# Recognition of a helical surface on a sigma factor

The binder covers a mostly helical surface of a Sigma-70 family RNA polymerase sigma factor from Actinomycetota. Acidic side chains line part of this surface, beside a nonpolar patch and a loop near the N-terminus. The binder, a 71-residue minibinder, meets it with two helices.

Target sequence: MPRDPLADPQPLIRRVYSFVAFHMGHGAEAEDVTSDVFERAVRYRESYDPAKGAPITWLLGIARRSIAAAGLPPQVAHSDLDEESDGRNLEEDTLRRFELSVALGRLDERERELVAMRYGAGLSSREIGAVLELDPNAVDVAIHRARARLKEALGPGRASAAAPTARTRSAPAER

Starting binder sequence: DRRERLEQVTLAGLQRFREARERVRRSGADDPALRRVARNGLYFLAEALPALANGEASEEPIRRLAARYFN

Modelled complex:
């Protein structure tokens, strides 16, 4: 890869958008902030230091600042509460989205950021450490804890609500 | 220099998309209309940045990309 951190931007745009959407929900605001991140990245390209990490870690540093500057109220997964598309599975998808939104709301701000980096932007623990200036082992511990809290928040309701084994009356075996 | 001019044209294109988004937002447009304008700016980025990185693009291809996605 040449020294231009933005030479292959499509996967970077996708990952930055997912990270931003984790914080403020899907929609025009998240797309707007994502565009701002890349405008700043073009403007400040000379500040990219490959010794500090891959382009995605640099871009998430910019994204964290842009999200903070936007001053929007926390709306983690709020677009999961919007909804309403066509689809036979709309009720199940809506319930799943609501449960995830509640569980994410139980995380503190740092935990949500870790989850957004790991699952929204797809960063490894090493990459997250580069963004947050943390040892990767400390990131692993923090991610494990955040996952456990998500699982706890989802477990009882999700297990009973999401046990489609009984529901799969559509059980393919009958067909 | 040539790289700086290409960057400036790219930034100018992004600024036009930002101004368009602000104009649409002031008009009271619904979310789908606003998302379309915002998304077109991201599509412009996705093509303009590789052209910038390749270093062989003149300013005109980047301007054409902006025009294509602006509307």
């Amino acid at each position: 890869m040449p020294r231009d951190p933005l030479a292959d931007p499509q996967p970077l745009i996708r990952r930055v958008y997912s990270f931003v959407a984790f914080h403020m929900g899907h929609g025009a605001e998240a797309e707007d902030v994502t565009s701002d991140v890349f405008e700043r990245a073009v403007r400040y390209r000379e500040s990219y230091d490959p010794a500090k990490g891959a382009p995605i870690t640099w871009l998430l540093g910019i994204a964290r600042r842009s999200i903070a500057a936007a001053g929007l109220p926390p709306q983690v997964a709020h677009s999961d509460l919007d909804e309403e598309s066509d689809g036979r599975n709309l009720e199940e998808d809506t319930l799943r989205r609501f449960e995830l939104s509640v569980a994410l709301g139980r995380l503190d701000e740092r935990e949500r950021e870790l989850v957004a980096m790991r699952y929204g932007a797809g960063l490894s623990s090493r990459e997250i450490g580069a963004v947050l200036e943390l040892d990767p082992n400390a990131v692993d511990v923090a991610i494990h804890r955040a996952r456990a809290r998500l699982k706890e928040a989802l477990g009882p309701g999700r297990a009973s609500a999401a046990a489609p084994t009984a529901r799969t009356r559509s059980a393919p075996a009958e067909r | 220099d040539r790289r700086e001019r290409l960057e400036q044209v790219t930034l100018a294109g992004l600024q036009r998309f930002r101004e368009a988004r602000e104009r649409v937002r002031r008009s009271g447009a619904d979310d789908p209309a606003l998302r379309r304008v915002a998304r077109n700016g991201l599509y412009f980025l996705a093509e303009a940045l590789p052209a910038l990185a390749n270093g062989e693009a003149s300013e005109e291809p980047i301007r054409r990309l902006a025009a294509r996605y602006f509307n």

All structures and binding effects described here are computed, and none is an experimental measurement. Each design is built on and compared with the baseline, the best binder up to that point. Mutations always refer to the binder.

## Design 1: R3V/L49W

In complex with the target, the R3V/L49W variant is predicted to have much lower affinity. In the baseline, binder R3 forms a salt bridge with target D4, while binder L49 rests against target L6 and P9. The variant has no reliable modelled placement. Tryptophan may crowd the leucine's site, although the lost salt bridge could also contribute.

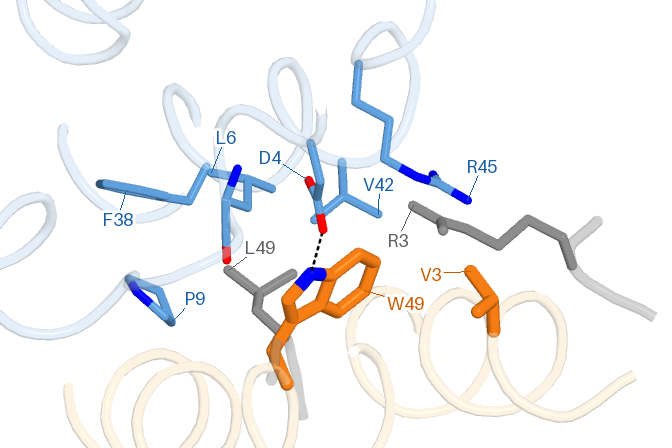
Binder mutations L49W and R3V near target D4, L6, P9 and R45, with old side chains gray, new ones orange and target residues blue. In every panel, a dashed line is a polar contact in that particular model; some don't hold up in repeat predictions, and the text doesn't count them.

## Design 2: L11M/L49F

Predicted binding by L11M/L49F trails far behind that of the baseline. Binder L11, on helix 1, lies against target E39 and V42. Both replacements are hydrophobic, yet no dependable complex emerges. Shape may therefore matter, with flexible methionine or a rigid ring fitting less well than a branched leucine.

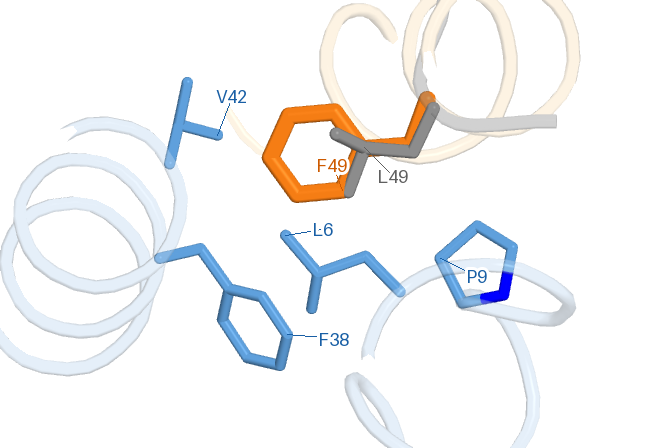
Binder L49F with target L6, P9, F38 and V42.

## Design 3: L11N/L42I/A53K

Following L11N/L42I/A53K, the binder is expected to hold the target far less tightly. Originally, binder L42 touches target E31, T34 and S35, and binder A53 sits against target D4 and A7. The mutations make position 11 polar, move the branch at 42 toward the backbone and lengthen 53. With the variant's position unresolved, their effects cannot be separated.

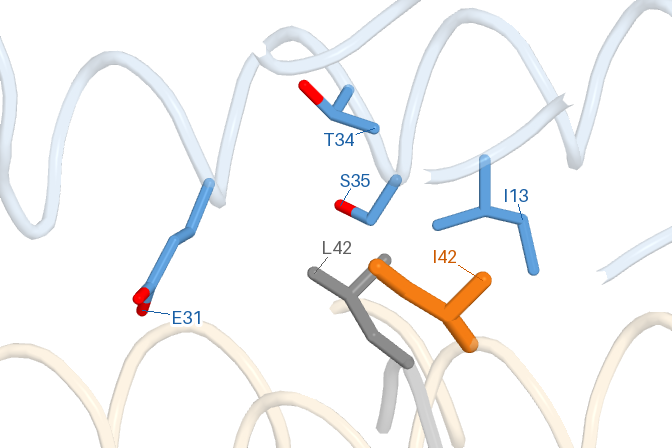
Binder L42I with target I13, E31, T34 and S35.

## Design 4: A46I/A53R

On the model's evidence, A46I/A53R is a large loss for binding. Binder A46, on helix 2, only grazes target P9, Q10 and I13. Arginine at 53 might seem suited to nearby target D4, but the variant finds no convincing orientation. One possibility is that position 53 lies too close to the target loop for a long side chain.

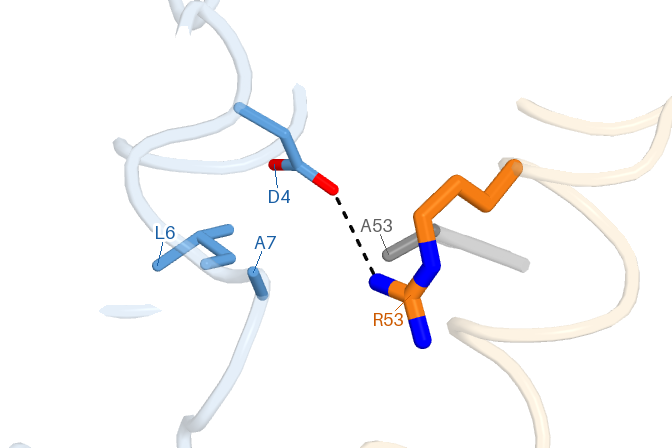
Binder A53R with target D4, L6 and A7.

## Design 5: R3H/L34V

Within the binder, R3H/L34V decreases predicted affinity for the target. Binder H3 gives up the salt bridge with target D4 and hydrogen bonds to target R45, whose charge previously lay close to that of binder R3. Binder V34 touches target A28 as the leucine did, and binder R35 gains contact with target E31. These modest rearrangements do not clearly explain the decline.

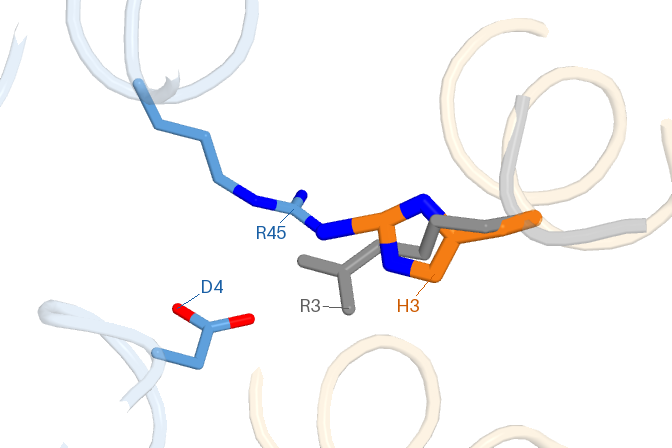
Binder R3H with target D4 and R45.

## Design 6: R21L/R25Q/R39E

The R21L/R25Q/R39E combination is strongly affinity-reducing in the modelled complex. In the baseline, binder R21 and R25 pair with target D32, and binder R39 pairs with target E31. All these positive charges disappear, and a carboxylate is introduced where it could repel target E31. No credible binding mode remains, plausibly because charge complementarity is lost.

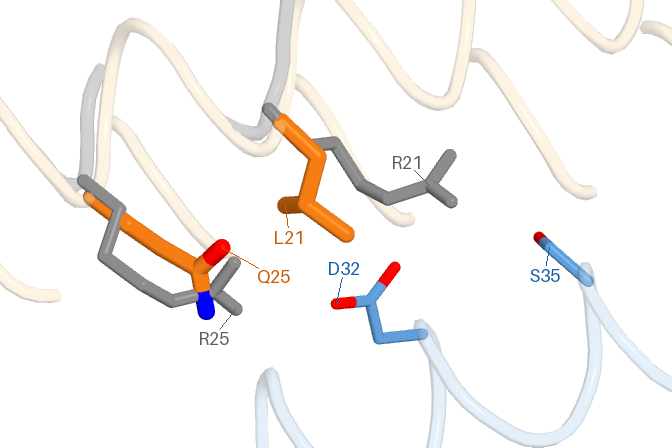
Binder R21L and R25Q, laid onto the baseline pose, with target D32 and S35.

## Design 7: R21I/A53L

Computed binding by R21I/A53L falls far short of the baseline, and the partners have no well-defined arrangement. Isoleucine cannot reproduce the salt bridge from binder R21 to target D32, while leucine adds bulk beside target D4 and A7. Each repeats a theme of earlier losses, so either could be responsible.

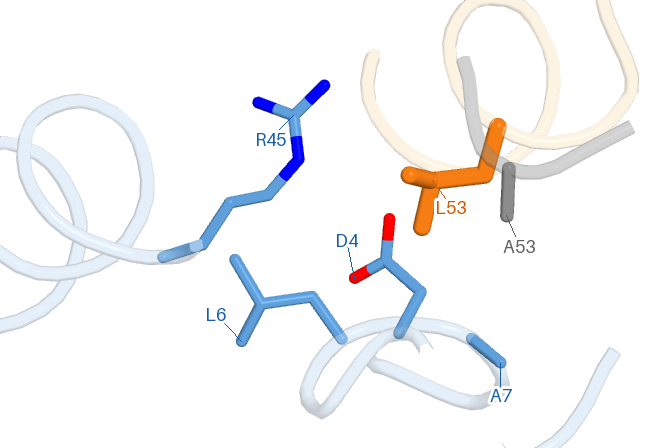
Binder A53L with target D4, L6, A7 and R45.

## Design 8: R35L/L45F/L49E

With R35L/L45F/L49E, the binder is predicted to bind much more weakly. In the baseline, binder R35 lies over target G27 and A28 and pairs with target E31, while binder L45 meets target F38. The variant cannot be placed with confidence. Burying glutamate at 49 against target L6 and P9 is probably costly, and the missing arginine or the added ring may compound this.

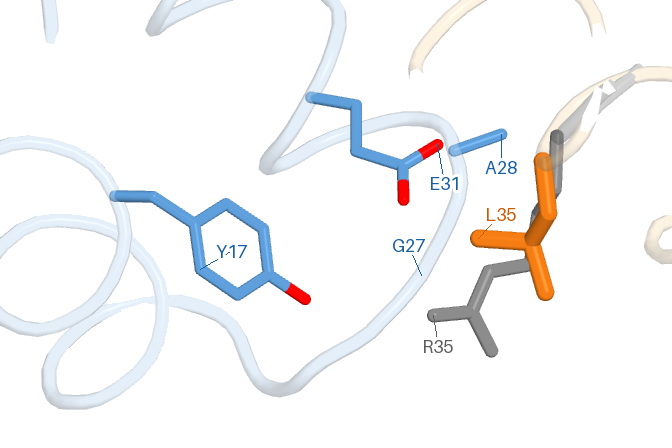
Binder R35L, laid onto the baseline pose, with target Y17, G27, A28 and E31.

## Design 9: L34D/V37I/P50I

By prediction, L34D/V37I/P50I is a major setback for binding, with no trustworthy complex. Before mutation, binder L34 contacts target A28, binder P50 contacts target P9, and binder V37 has no persistent partner on the target. Aspartate brings negative charge toward an acidic region, and replacing proline may reshape helix 2. Neither explanation is tested alone.

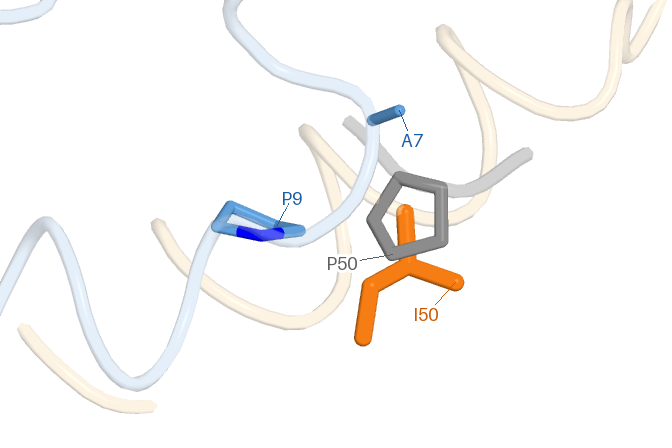
Binder P50I with target A7 and P9.

## Design 10: T10V/L42F

The T10V/L42F change increases the binder's predicted affinity. Binder F42 retains the leucine's contacts with target E31 and T34, leaves target S35, and reaches target I13 and Y17. Binder L49 trades target L6 for target I13 and F38. Binder A38 takes over target A28 from binder L34, and the salt bridge from binder R35 to target E31 is lost.

The ring plausibly fills a nonpolar space that leucine cannot span. Position 10 has no lasting target contact before or after, but an indirect contribution from valine remains possible. This design becomes the baseline.

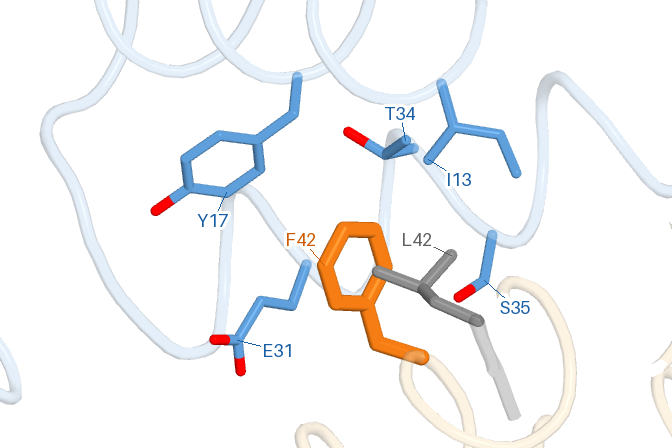
Binder L42F with target I13, Y17, E31, T34 and S35.

## Design 11: L49Q/L52E

For the modelled complex, L49Q/L52E is a sharply affinity-reducing change that leaves the binder's placement uncertain. Binder L49 now sits among target P9, I13 and F38, which offer little to a polar amide. Binder L52 makes no sustained target contact, so position 49 is the likelier cause, although glutamate at 52 could disturb the binder's own fold.

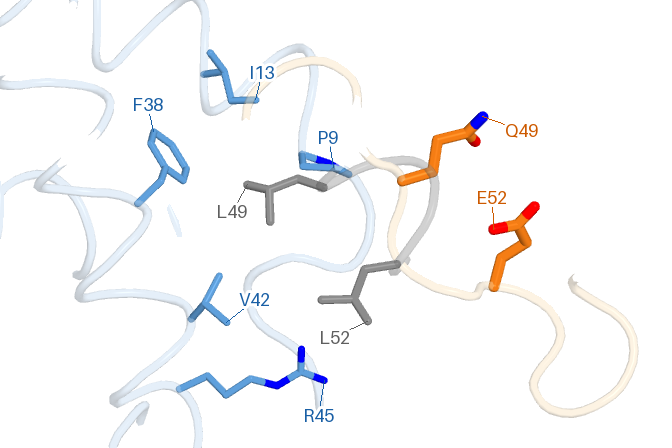
Binder L49Q and L52E, laid onto the baseline pose, with target P9, I13, F38, V42 and R45.

## Design 12: R3L/E7Q/R39I

Predicted binding by R3L/E7Q/R39I resembles that of the baseline. Salt bridges from binder R3, E7 and R39 to target D4, R45 and E31, respectively, all disappear. Binder Q7 stays against target V42 and hydrogen bonds to target R45, which binder L3 only brushes, while binder I39 has no stable target contact.

The binder also shifts. Its V10 meets target V42, its F17 meets target S35, and its R21 hydrogen bonds to the backbone of target A28, while binder L11, R21 and A38 each lose a packing contact. These exchanges may offset one another. The baseline is unchanged.

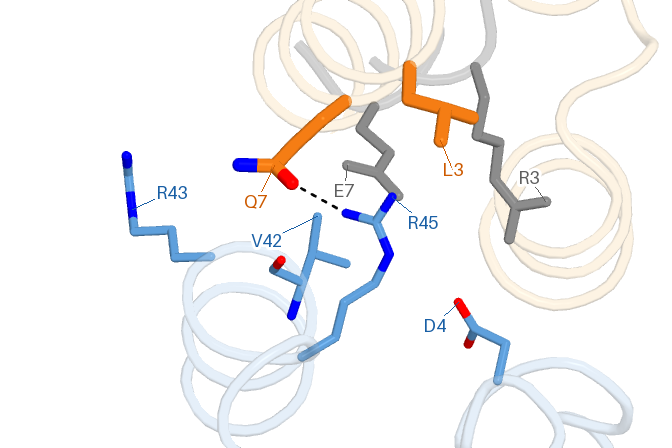
Binder E7Q and R3L with target D4, V42, R43 and R45.

## Design 13: E7S/P32A/A46R

After E7S/P32A/A46R, the binder is expected to bind more tightly. Binder S7 keeps a hydrogen bond to target R45 in place of the glutamate's salt bridge and its packing against target V42 and R45. Binder R46 rests against target I13, which alanine scarcely reached, probably using the aliphatic part of its side chain. Position 32 stays clear of the target, though alanine may favor the helix there. The gain belongs to the set, which is carried forward as the baseline.

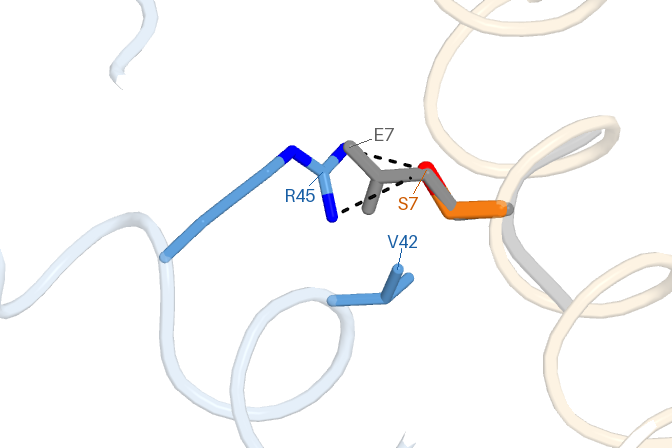
Binder E7S with target V42 and R45.

## Design 14: R39H/L45I

As modelled, R39H/L45I makes little difference to binding. Binder H39 replaces a salt bridge to target E31 with a hydrogen bond. Binder I45 keeps the leucine's contacts with target I13 and F38 and adds target S35, which also gains contact with binder F17 and a hydrogen bond from the backbone of binder F42. Binder L11 loses target E39. Similar size and hydrophobicity probably explain the tolerance at 45. The baseline stands.

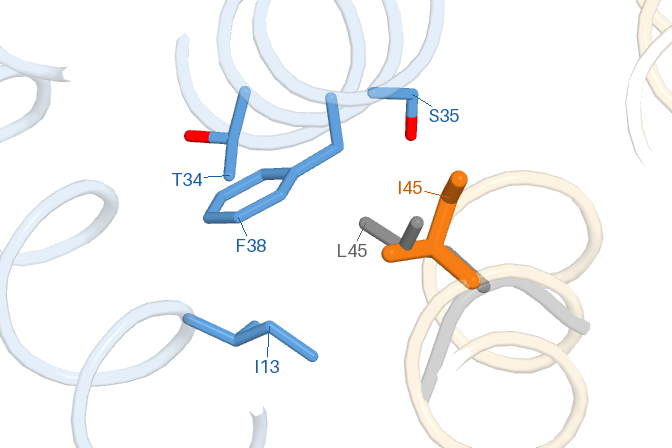
Binder L45I with target I13, T34, S35 and F38.

## Design 15: S7N/R39K/L45E

The S7N/R39K/L45E change greatly lowers predicted affinity, and no reliable pose is found. Asparagine could still hydrogen bond to target R45, and lysine preserves the charge facing target E31. Both positions have also accepted other residues. Suspicion therefore falls on binder E45, which puts a carboxylate where leucine met target I13 and F38.

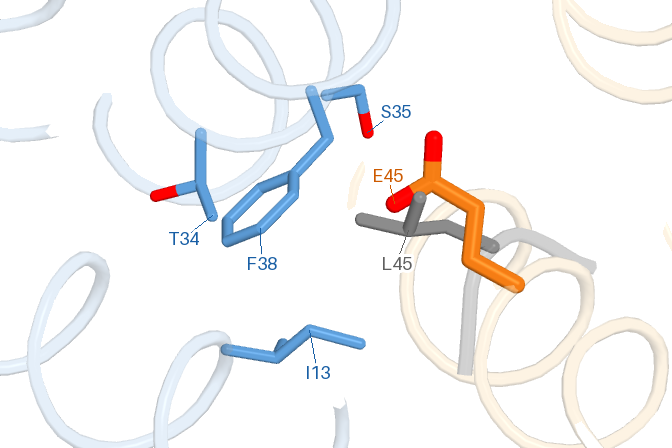
Binder L45E, laid onto the baseline pose, with target I13, T34, S35 and F38.

## What the target asks of a binder

The best binder is design 13, which carries E7S/T10V/P32A/L42F/A46R. It is predicted to bind far better than the starting sequence, with a confidently modelled interface.

Final binder sequence: DRRERLSQVVLAGLQRFREARERVRRSGADDAALRRVARNGFYFLREALPALANGEASEEPIRRLAARYFN

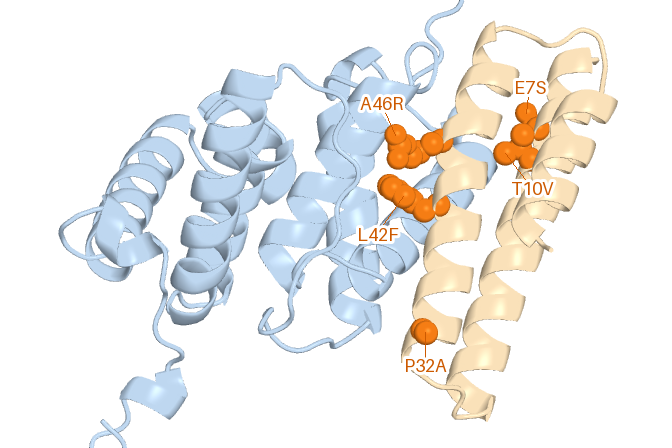
The final complex, with the target pale blue, the binder pale orange and side chains that differ from the start as orange spheres.

Because mutations always come in groups, preferences at single positions are inferences. On binder helix 2, the predictions favor a hydrophobic cluster around target I13: phenylalanine at 42 reaching target Y17, leucine or isoleucine at 45 against target F38, arginine at 46, and leucine at 49 beside target P9. They also favor keeping binder P50 and a small alanine at 53, next to target P9.

On binder helix 1, the favored arrangement keeps L11 against target V42 and L14 against target E39. Arginines face the acidic strip, with binder R18 pairing with target E39, binder R21 with target D32 and D36, and binder R25 with target D32. Binder positions 3, 7 and 39 appear more tolerant, and serine at 7 can supply a hydrogen bond to target R45.

The predictions argue against glutamate at binder position 45, aromatic or polar residues at 49, larger side chains at 53, and stripping positive charge from the positions facing target D32.